Reading a minibinder's interface with an Onchocerca Rep domain

The surface this binder covers is a patch of strands and neighbouring loops, where a phenylalanine and a pair of histidines lie among threonines, arginines and exposed backbone. It belongs to a Viral_Rep domain-containing protein from Onchocerca, and our sequence may be just one domain of that protein. The binder is a helical miniprotein of 73 residues.

Target sequence: MTTSGNNTSSRAKRWVLTVFDVDNFNSNLIQTIGNGIAYAIIGKETCPTTGRQHLQCFLKFNSPVRFSTLQAKIPRGTHIESAKGTNFQNFKYCSKEAIQEEIGTRPIEPKKRKSEIQ

Starting binder: SENSGLSLEEKLKRLMKKDAPEISYILKVFLKDRKKKGIKREITAAELIEFAKKELGKAMVEAVEEAIKLLNQ

The predicted pose of the binder on its target:
């Protein structure tokens, strides 16, 4: 079940980031975090009200990574959450506008079951 | 003009509804910090900017300053 309020001790394989220091975050940085990247997407979005850009990122590591490890490696002020939802849902969320970079195999939309009667 | 007479906090919350994630994030963490410290008075722009400078870095300071400028139009 969801854990609340204990960001320092949390560990997870999947994370969602909102990066506001857009010029200091990219795939090279992501690959320095450790534990290997199974999938990552960096989407670039523009706030229509202010014109400012931010990055919406989904990271899936090969093994669990601590919140504190992420926080130490990424730009200040980055919003960090453990990911909720499916890999595909997170891909869709991060690809709403432009995709800046992508690493690994893009998640596939879960297929609806259908009858296979001929 | 729709913002006339509203507190800074309410104006920022309305800006959040227009897809301003930097404002959503700073307001969330700033209000949490104020609650931890027992501060009950209304938010001021100076306090928000100071918090961003101390805790969140230059990109967020710029975002907050631009947002406040928009709200004062």
């Amino acid at each position: 079940m969801t854990t609340s309020g204990n960001n320092t001790s949390s560990r997870a394989k999947r994370w969602v980031l909102t990066v506001f220091d857009v010029d200091n975050f990219n795939s090279n940085l992501i690959q320095t975090i450790g534990n290997g990247i199974a999938y990552a997407i960096i989407g670039k979005e523009t706030c229509p009200t202010t014109g400012r850009q931010h990055l919406q990122c989904f990271l899936k590591f090969n093994s669990p990574v601590r919140f504190s490890t992420l926080q130490a490696k990424i730009p200040r002020g980055t919003h960090i959450e453990s990911a909720k939802g499916t890999n595909f849902q997170n891909f869709k969320y991060c690809s709403k506008e432009a995709i800046q970079e992508e690493i690994g195999t893009r998640p596939i939309e879960p297929k609806k079951r259908k009858s296979e009667i001929q | 003009s729709e913002n006339s007479g509203l507190s800074l906090e309410e104006k920022l919350k309305r800006l959040m509804k227009k897809d301003a994630p930097e404002i959503s994030y700073i307001l969330k963490v700033f209000l949490k910090d104020r609650k931890k410290k027992g501060i009950k008075r209304e938010i001021t722009a100076a306090e928000l900017i100071e918090f961003a400078k101390k805790e969140l870095g230059k990109a967020m300071v710029e975002a907050v300053e631009e947002a406040i400028k928009l709200l004062n139009q």

At the outset, the binder's helix 2 lies against the target's F20, T78 and H79, while helix 4 runs past the target's R52. The end of helix 3 and the following loop meet the target's R76 and G77. Every structure and binding outcome here comes from a computational prediction, not a measurement. Each mutant changes the binder and is compared with the reference, the best design up to that point.

L56Y, in the loop after helix 3, is predicted to impair binding severely. The leucine rests against the target's G77, and with tyrosine the binder cannot be placed reliably. Glycine lets a neighbour come very close to the backbone, so a large, rigid ring may be a poor fit here.

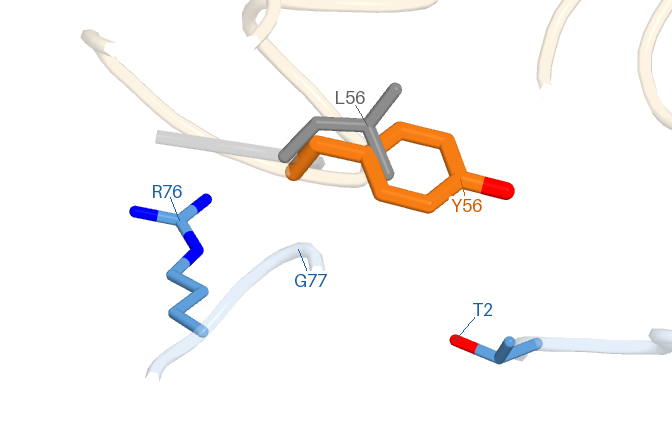
L56Y near the target's R76 and G77, with the old side chain in gray, the new one in orange and target residues in blue. Only one of the repeated predictions is pictured each time, with dashes for its possible hydrogen bonds; the description keeps to bonds found in a majority of the models.

M60N, on helix 4, is predicted to improve binding. The methionine lies against the target's F20, whereas the asparagine touches the target's G77 and hydrogen bonds to its backbone. The binder's L56 also gains a backbone hydrogen bond to target R76, and the binder's A59 picks up contact with F20. An amide seems to suit the exposed backbone of this target loop. The mutant becomes the reference.

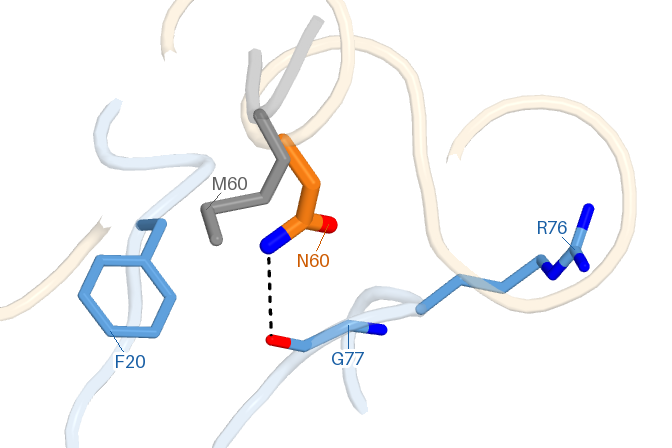
M60N beside the target's F20, R76 and G77.

N60S is predicted to be damaging. Serine keeps no lasting contact with the target, so the bond to G77 goes. The binder's L56 loses its bond to target R76 and its Y25 leaves target T78, although its E22 gains a salt bridge with target R52. Serine is polar too, but probably too short to span the gap. N60 stays.

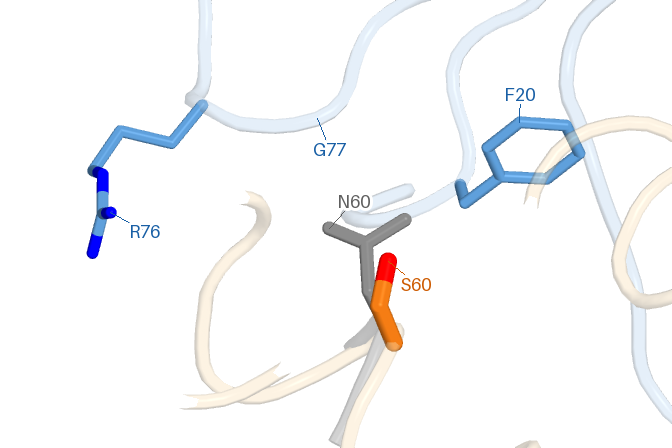
N60S with the target's F20, R76 and G77.

For Y25L, on helix 2, the prediction is a large loss of binding. The tyrosine sits against the target's F20, T78 and H79. With leucine the binder adopts a different pose, in which this residue meets the target's T32 instead. A broad aromatic side chain can cover a surface that leucine cannot, which suggests that Y25 helps fix where the binder docks.

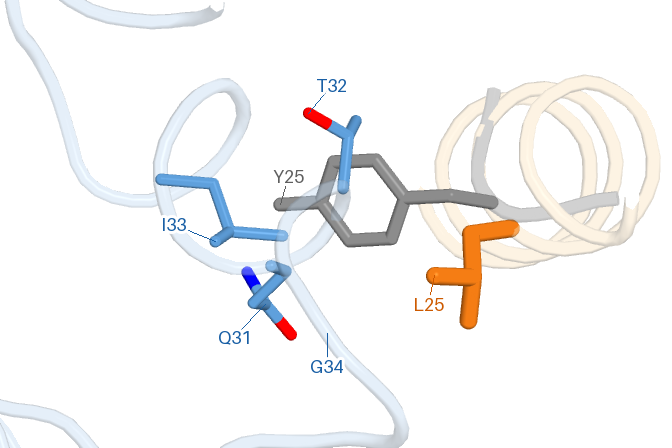
Y25L near the target's Q31, T32, I33 and G34, with the old binder laid onto the new pose.

K53N, on helix 3, is also predicted to be very damaging. The lysine only grazes the target's R76, yet the mutant has no dependable docked position. The contacts do not explain an effect this large.

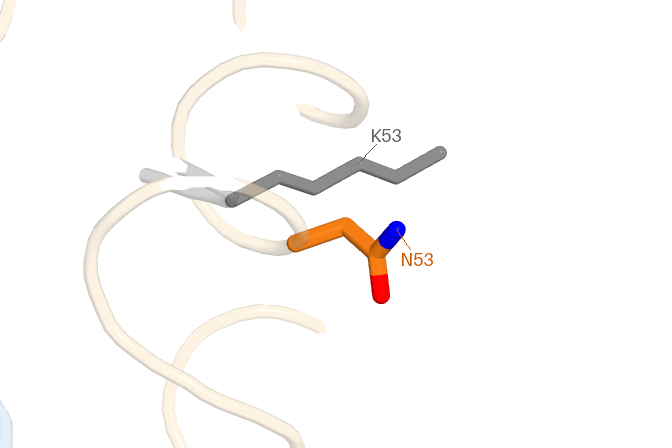
K53N, with no target residue close enough to be drawn.

E22F, on helix 2, is predicted to impair binding. The glutamate lies against the target's F20 and R52 and hydrogen bonds to its T50. Phenylalanine keeps the first two neighbours and reaches the target's Q53 and H54, while the binder's E66 gains contact with T50. However, the ring offers neither a hydrogen bond nor a negative charge beside the arginine, and the wider contact apparently does not make up for that.

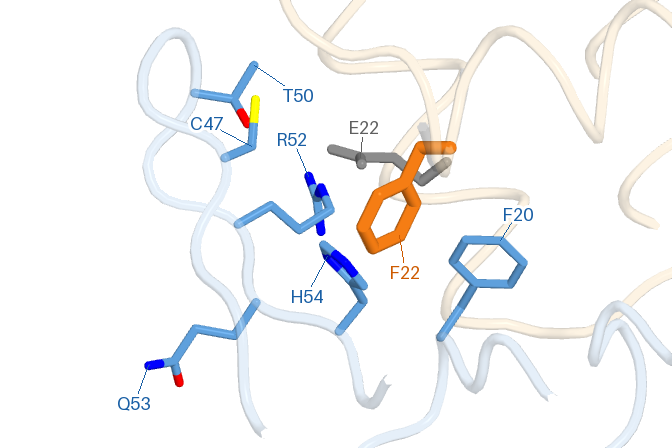
E22F among the target's F20, T50, R52, Q53 and H54.

Together, K18R, E22D, E55L and E66K are predicted to impair binding heavily. In the reference, K18 makes a backbone hydrogen bond to target T49, E22 bonds to target T50, E55 brushes target R76, and E66 forms a salt bridge with target R52. The mutant yields no trustworthy complex. Shortening one acid near R52 and reversing the charge of another could both hurt, but the four changes cannot be separated.

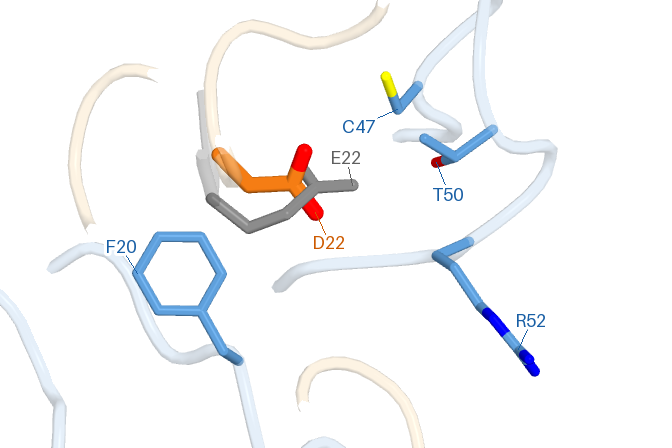
E22D with the target's F20, C47, T50 and R52.

E22R alone is predicted to be highly damaging. The glutamate's contacts with the target's F20, T50 and R52 give way to an uncertain placement of the whole binder. A positive charge beside R52 is a likely cause, and would fit the milder loss with neutral phenylalanine.

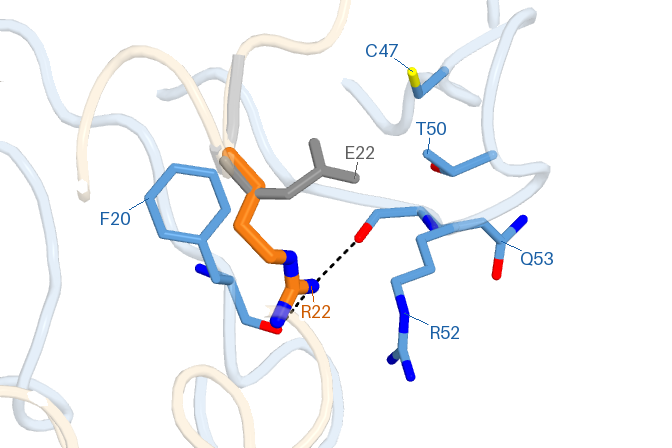
E22R near the target's F20, T50 and R52.

Combining A20R, E22R, Y25F and N60E is predicted to cause a steep drop in binding, and no reliable pose emerges. The binder's A20 only skims the target's C47, but the other changes alter its links to target T50, the F20 patch and G77. Since E22R is so damaging by itself, this mutant says little about whether Y25 needs its hydroxyl.

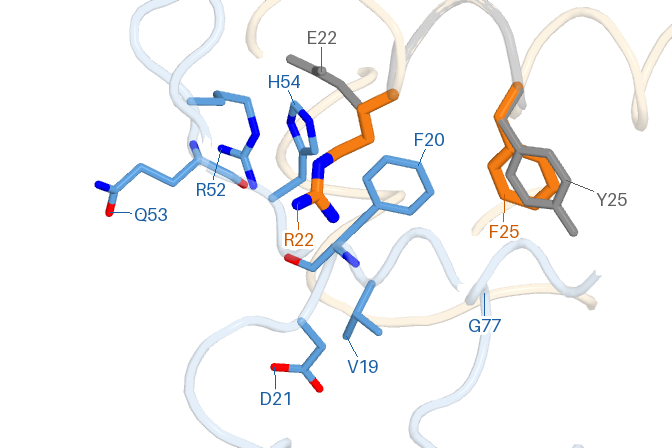
Y25F and E22R near the target's F20, R52, H54 and G77, with the mutant laid onto the earlier design's pose.

The pair P21H and A59S is predicted to impair binding sharply. The binder's P21, in the loop before helix 2, rests on the target's H54. Its A59 touches the target's F20 and D21 and makes a backbone hydrogen bond to R52. The mutant cannot be docked with any certainty. Losing proline's compact, rigid ring may matter, but this comparison does not isolate it.

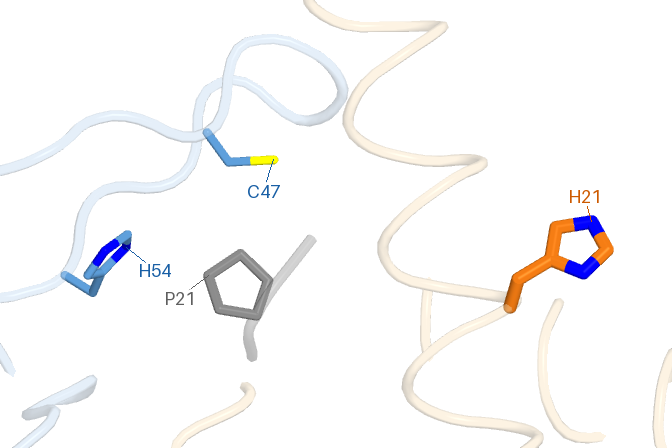
P21H by the target's C47 and H54, with the mutant laid onto the earlier design's pose.

A63G with E66I, both on helix 4, is predicted to be advantageous. Alanine 63 leans on the target's R52, which glycine hardly reaches. Isoleucine 66 still lies against R52 but gives up the glutamate's salt bridge, and the binder's E22 now forms one instead. Arginine has a hydrocarbon stem as well as a charged tip, so a nonpolar neighbour and an acid may serve it well together. Neither change can take sole credit, and both enter the reference.

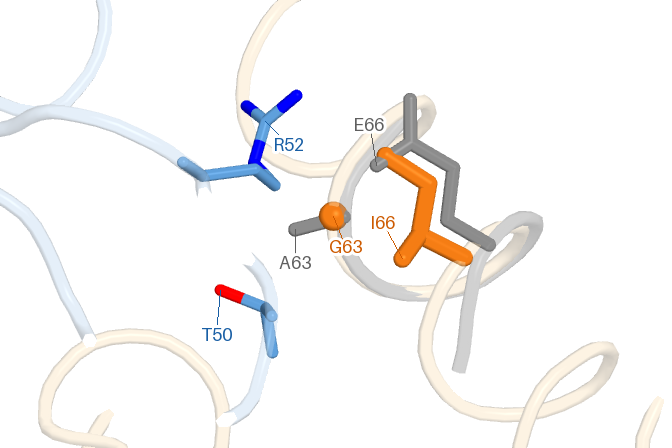
E66I and A63G beside the target's T50 and R52.

Y25W, L56V, G57K and G63P as a set are predicted to be severely damaging, with no credible pose. They enlarge the ring facing the target's F20, T78 and H79, alter the loop that meets its R76 and G77, and put a proline into helix 4 near its R52. Proline tends to disrupt helices, but any of these changes could contribute.

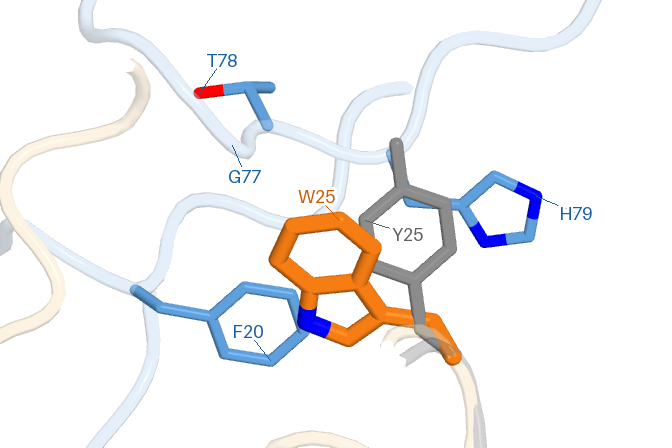
Y25W near the target's F20, G77, T78 and H79, with the mutant laid onto the earlier design's pose.

The mutant carrying M16A, A20P, E55N and A59S is predicted to improve binding. Serine 59 keeps alanine's contact with the target's D21 and backbone bond to R52, and adds contact with target F20 and a hydrogen bond to its backbone. Asparagine 55 retains the glutamate's backbone bond to target R76, while A16 and P20 make no steady contact. Elsewhere, the binder's D19 meets target C47 and its E22 settles against R52, as its L15 eases off target T49.

The serine's new bond is a plausible source of the gain, though it is not tested alone. Its presence here also points to P21H as the trouble in the earlier pair, allowing for the different background. All four changes are carried forward.

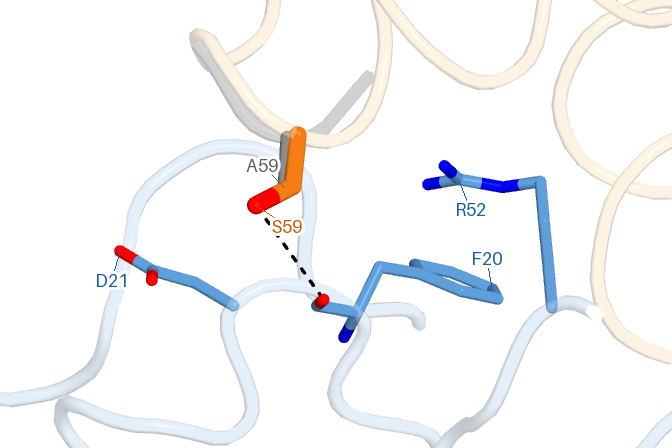
A59S with the target's F20, D21 and R52.

With S4E, K18T, D19N and S59T, the changes are predicted to impair binding. Position 4 stays clear of the target, and N19 still meets target C47. T18 keeps the backbone bond to target T49 but loses lysine's snug contact with it. T59 remains against the target's F20 and D21 without the hydrogen bond to F20, and the binder's N60 slips off target G77. Threonine's extra methyl may misalign the hydroxyl, though the loss could be shared among the changes.

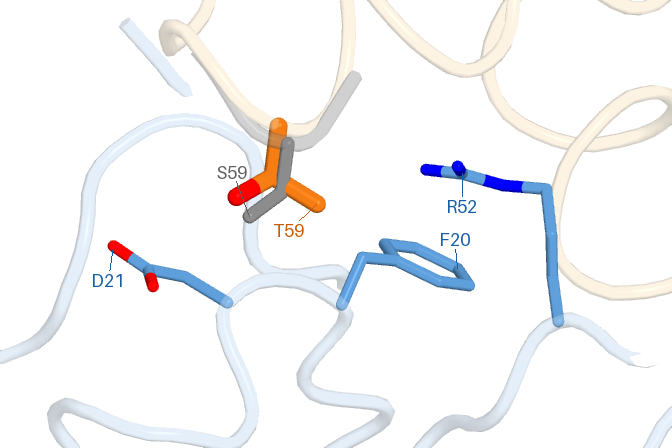
S59T next to the target's F20, D21 and R52.

S59Y on its own is predicted to be strongly damaging. Tyrosine keeps the contact with target D21 and the backbone bond to target R52, but loses both the contact and the hydrogen bond with target F20. The binder's K18, D19 and E22 also loosen against the target's T49, C47 and R52, respectively. The ring is probably too large for this spot and disturbs the wider fit.

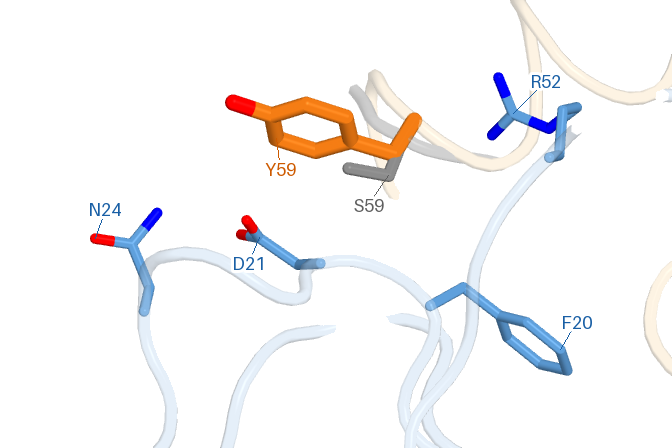
S59Y among the target's F20, D21, N24 and R52.

L15F, on helix 1, is predicted to be tolerated, leaving binding about the same. Leucine just brushes the target's T49, whereas phenylalanine lies against both T49 and T50. The binder's I66 gains contact with T50 as its L70 loses it, so the gains and losses may cancel. The reference keeps L15.

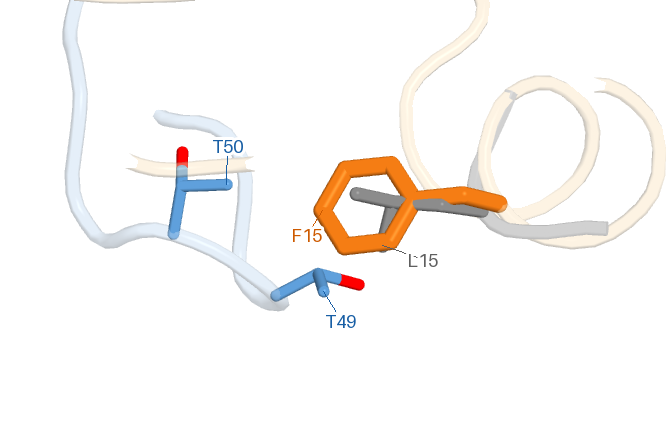
L15F beside the target's T49 and T50.

K18F, E22R, E62L and G63D together are predicted to impair binding greatly, and the binder's position is left unresolved. In the reference, K18 holds target T49, E22 forms the salt bridge with target R52, and E62 and G63 sit at the fringe of that arginine. E22R, already damaging alone, could account for the result, so the other changes cannot be judged.

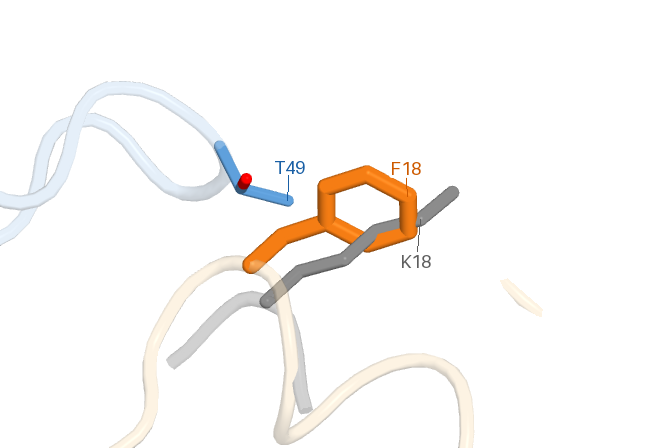
K18F near the target's T49, with the mutant laid onto the earlier design's pose.

The best design overall carries M16A, A20P, E55N, A59S, M60N, A63G and E66I. Its modelled interface is a confident one, and it is predicted to bind far better than the starting design.

Final binder: SENSGLSLEEKLKRLAKKDPPEISYILKVFLKDRKKKGIKREITAAELIEFAKKNLGKSNVEGVEIAIKLLNQ

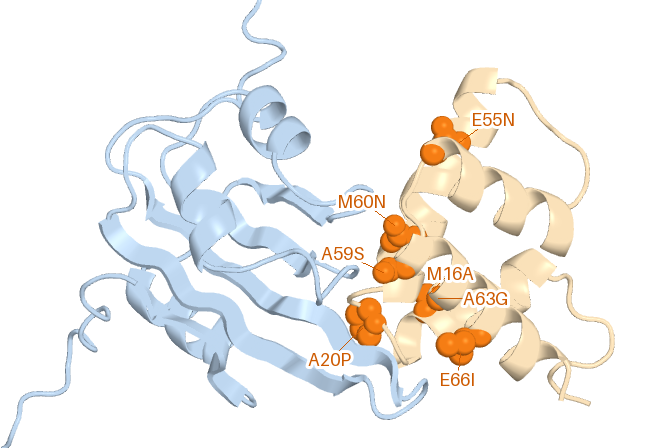
The whole final complex, with the target in pale blue, the binder in pale orange and the side chains that differ from the start as orange spheres.

For this target, the predictions favor a tyrosine at binder position 25 to cover F20, T78 and H79, and a glutamate at 22 to pair with R52, with isoleucine 66 alongside and glycine at 63. They favor compact polar side chains facing the target's backbone: serine at 59 by F20, and asparagine at 60 by G77, although the asparagine's hydrogen bond is not seen in the final model. Binder residues 54 to 56 hold target R76 through backbone hydrogen bonds, with leucine at 56 against G77. The binder's K18 and P21, against target T49 and H54, are worth keeping, though neither is tested alone, and so is K53, for reasons the contacts do not reveal.

The predictions argue against a positive charge or a phenylalanine at 22, leucine at 25, tyrosine at 56 or 59, and a side chain as short as serine at 60. Position 15 accepts a larger ring, but with no predicted gain in binding.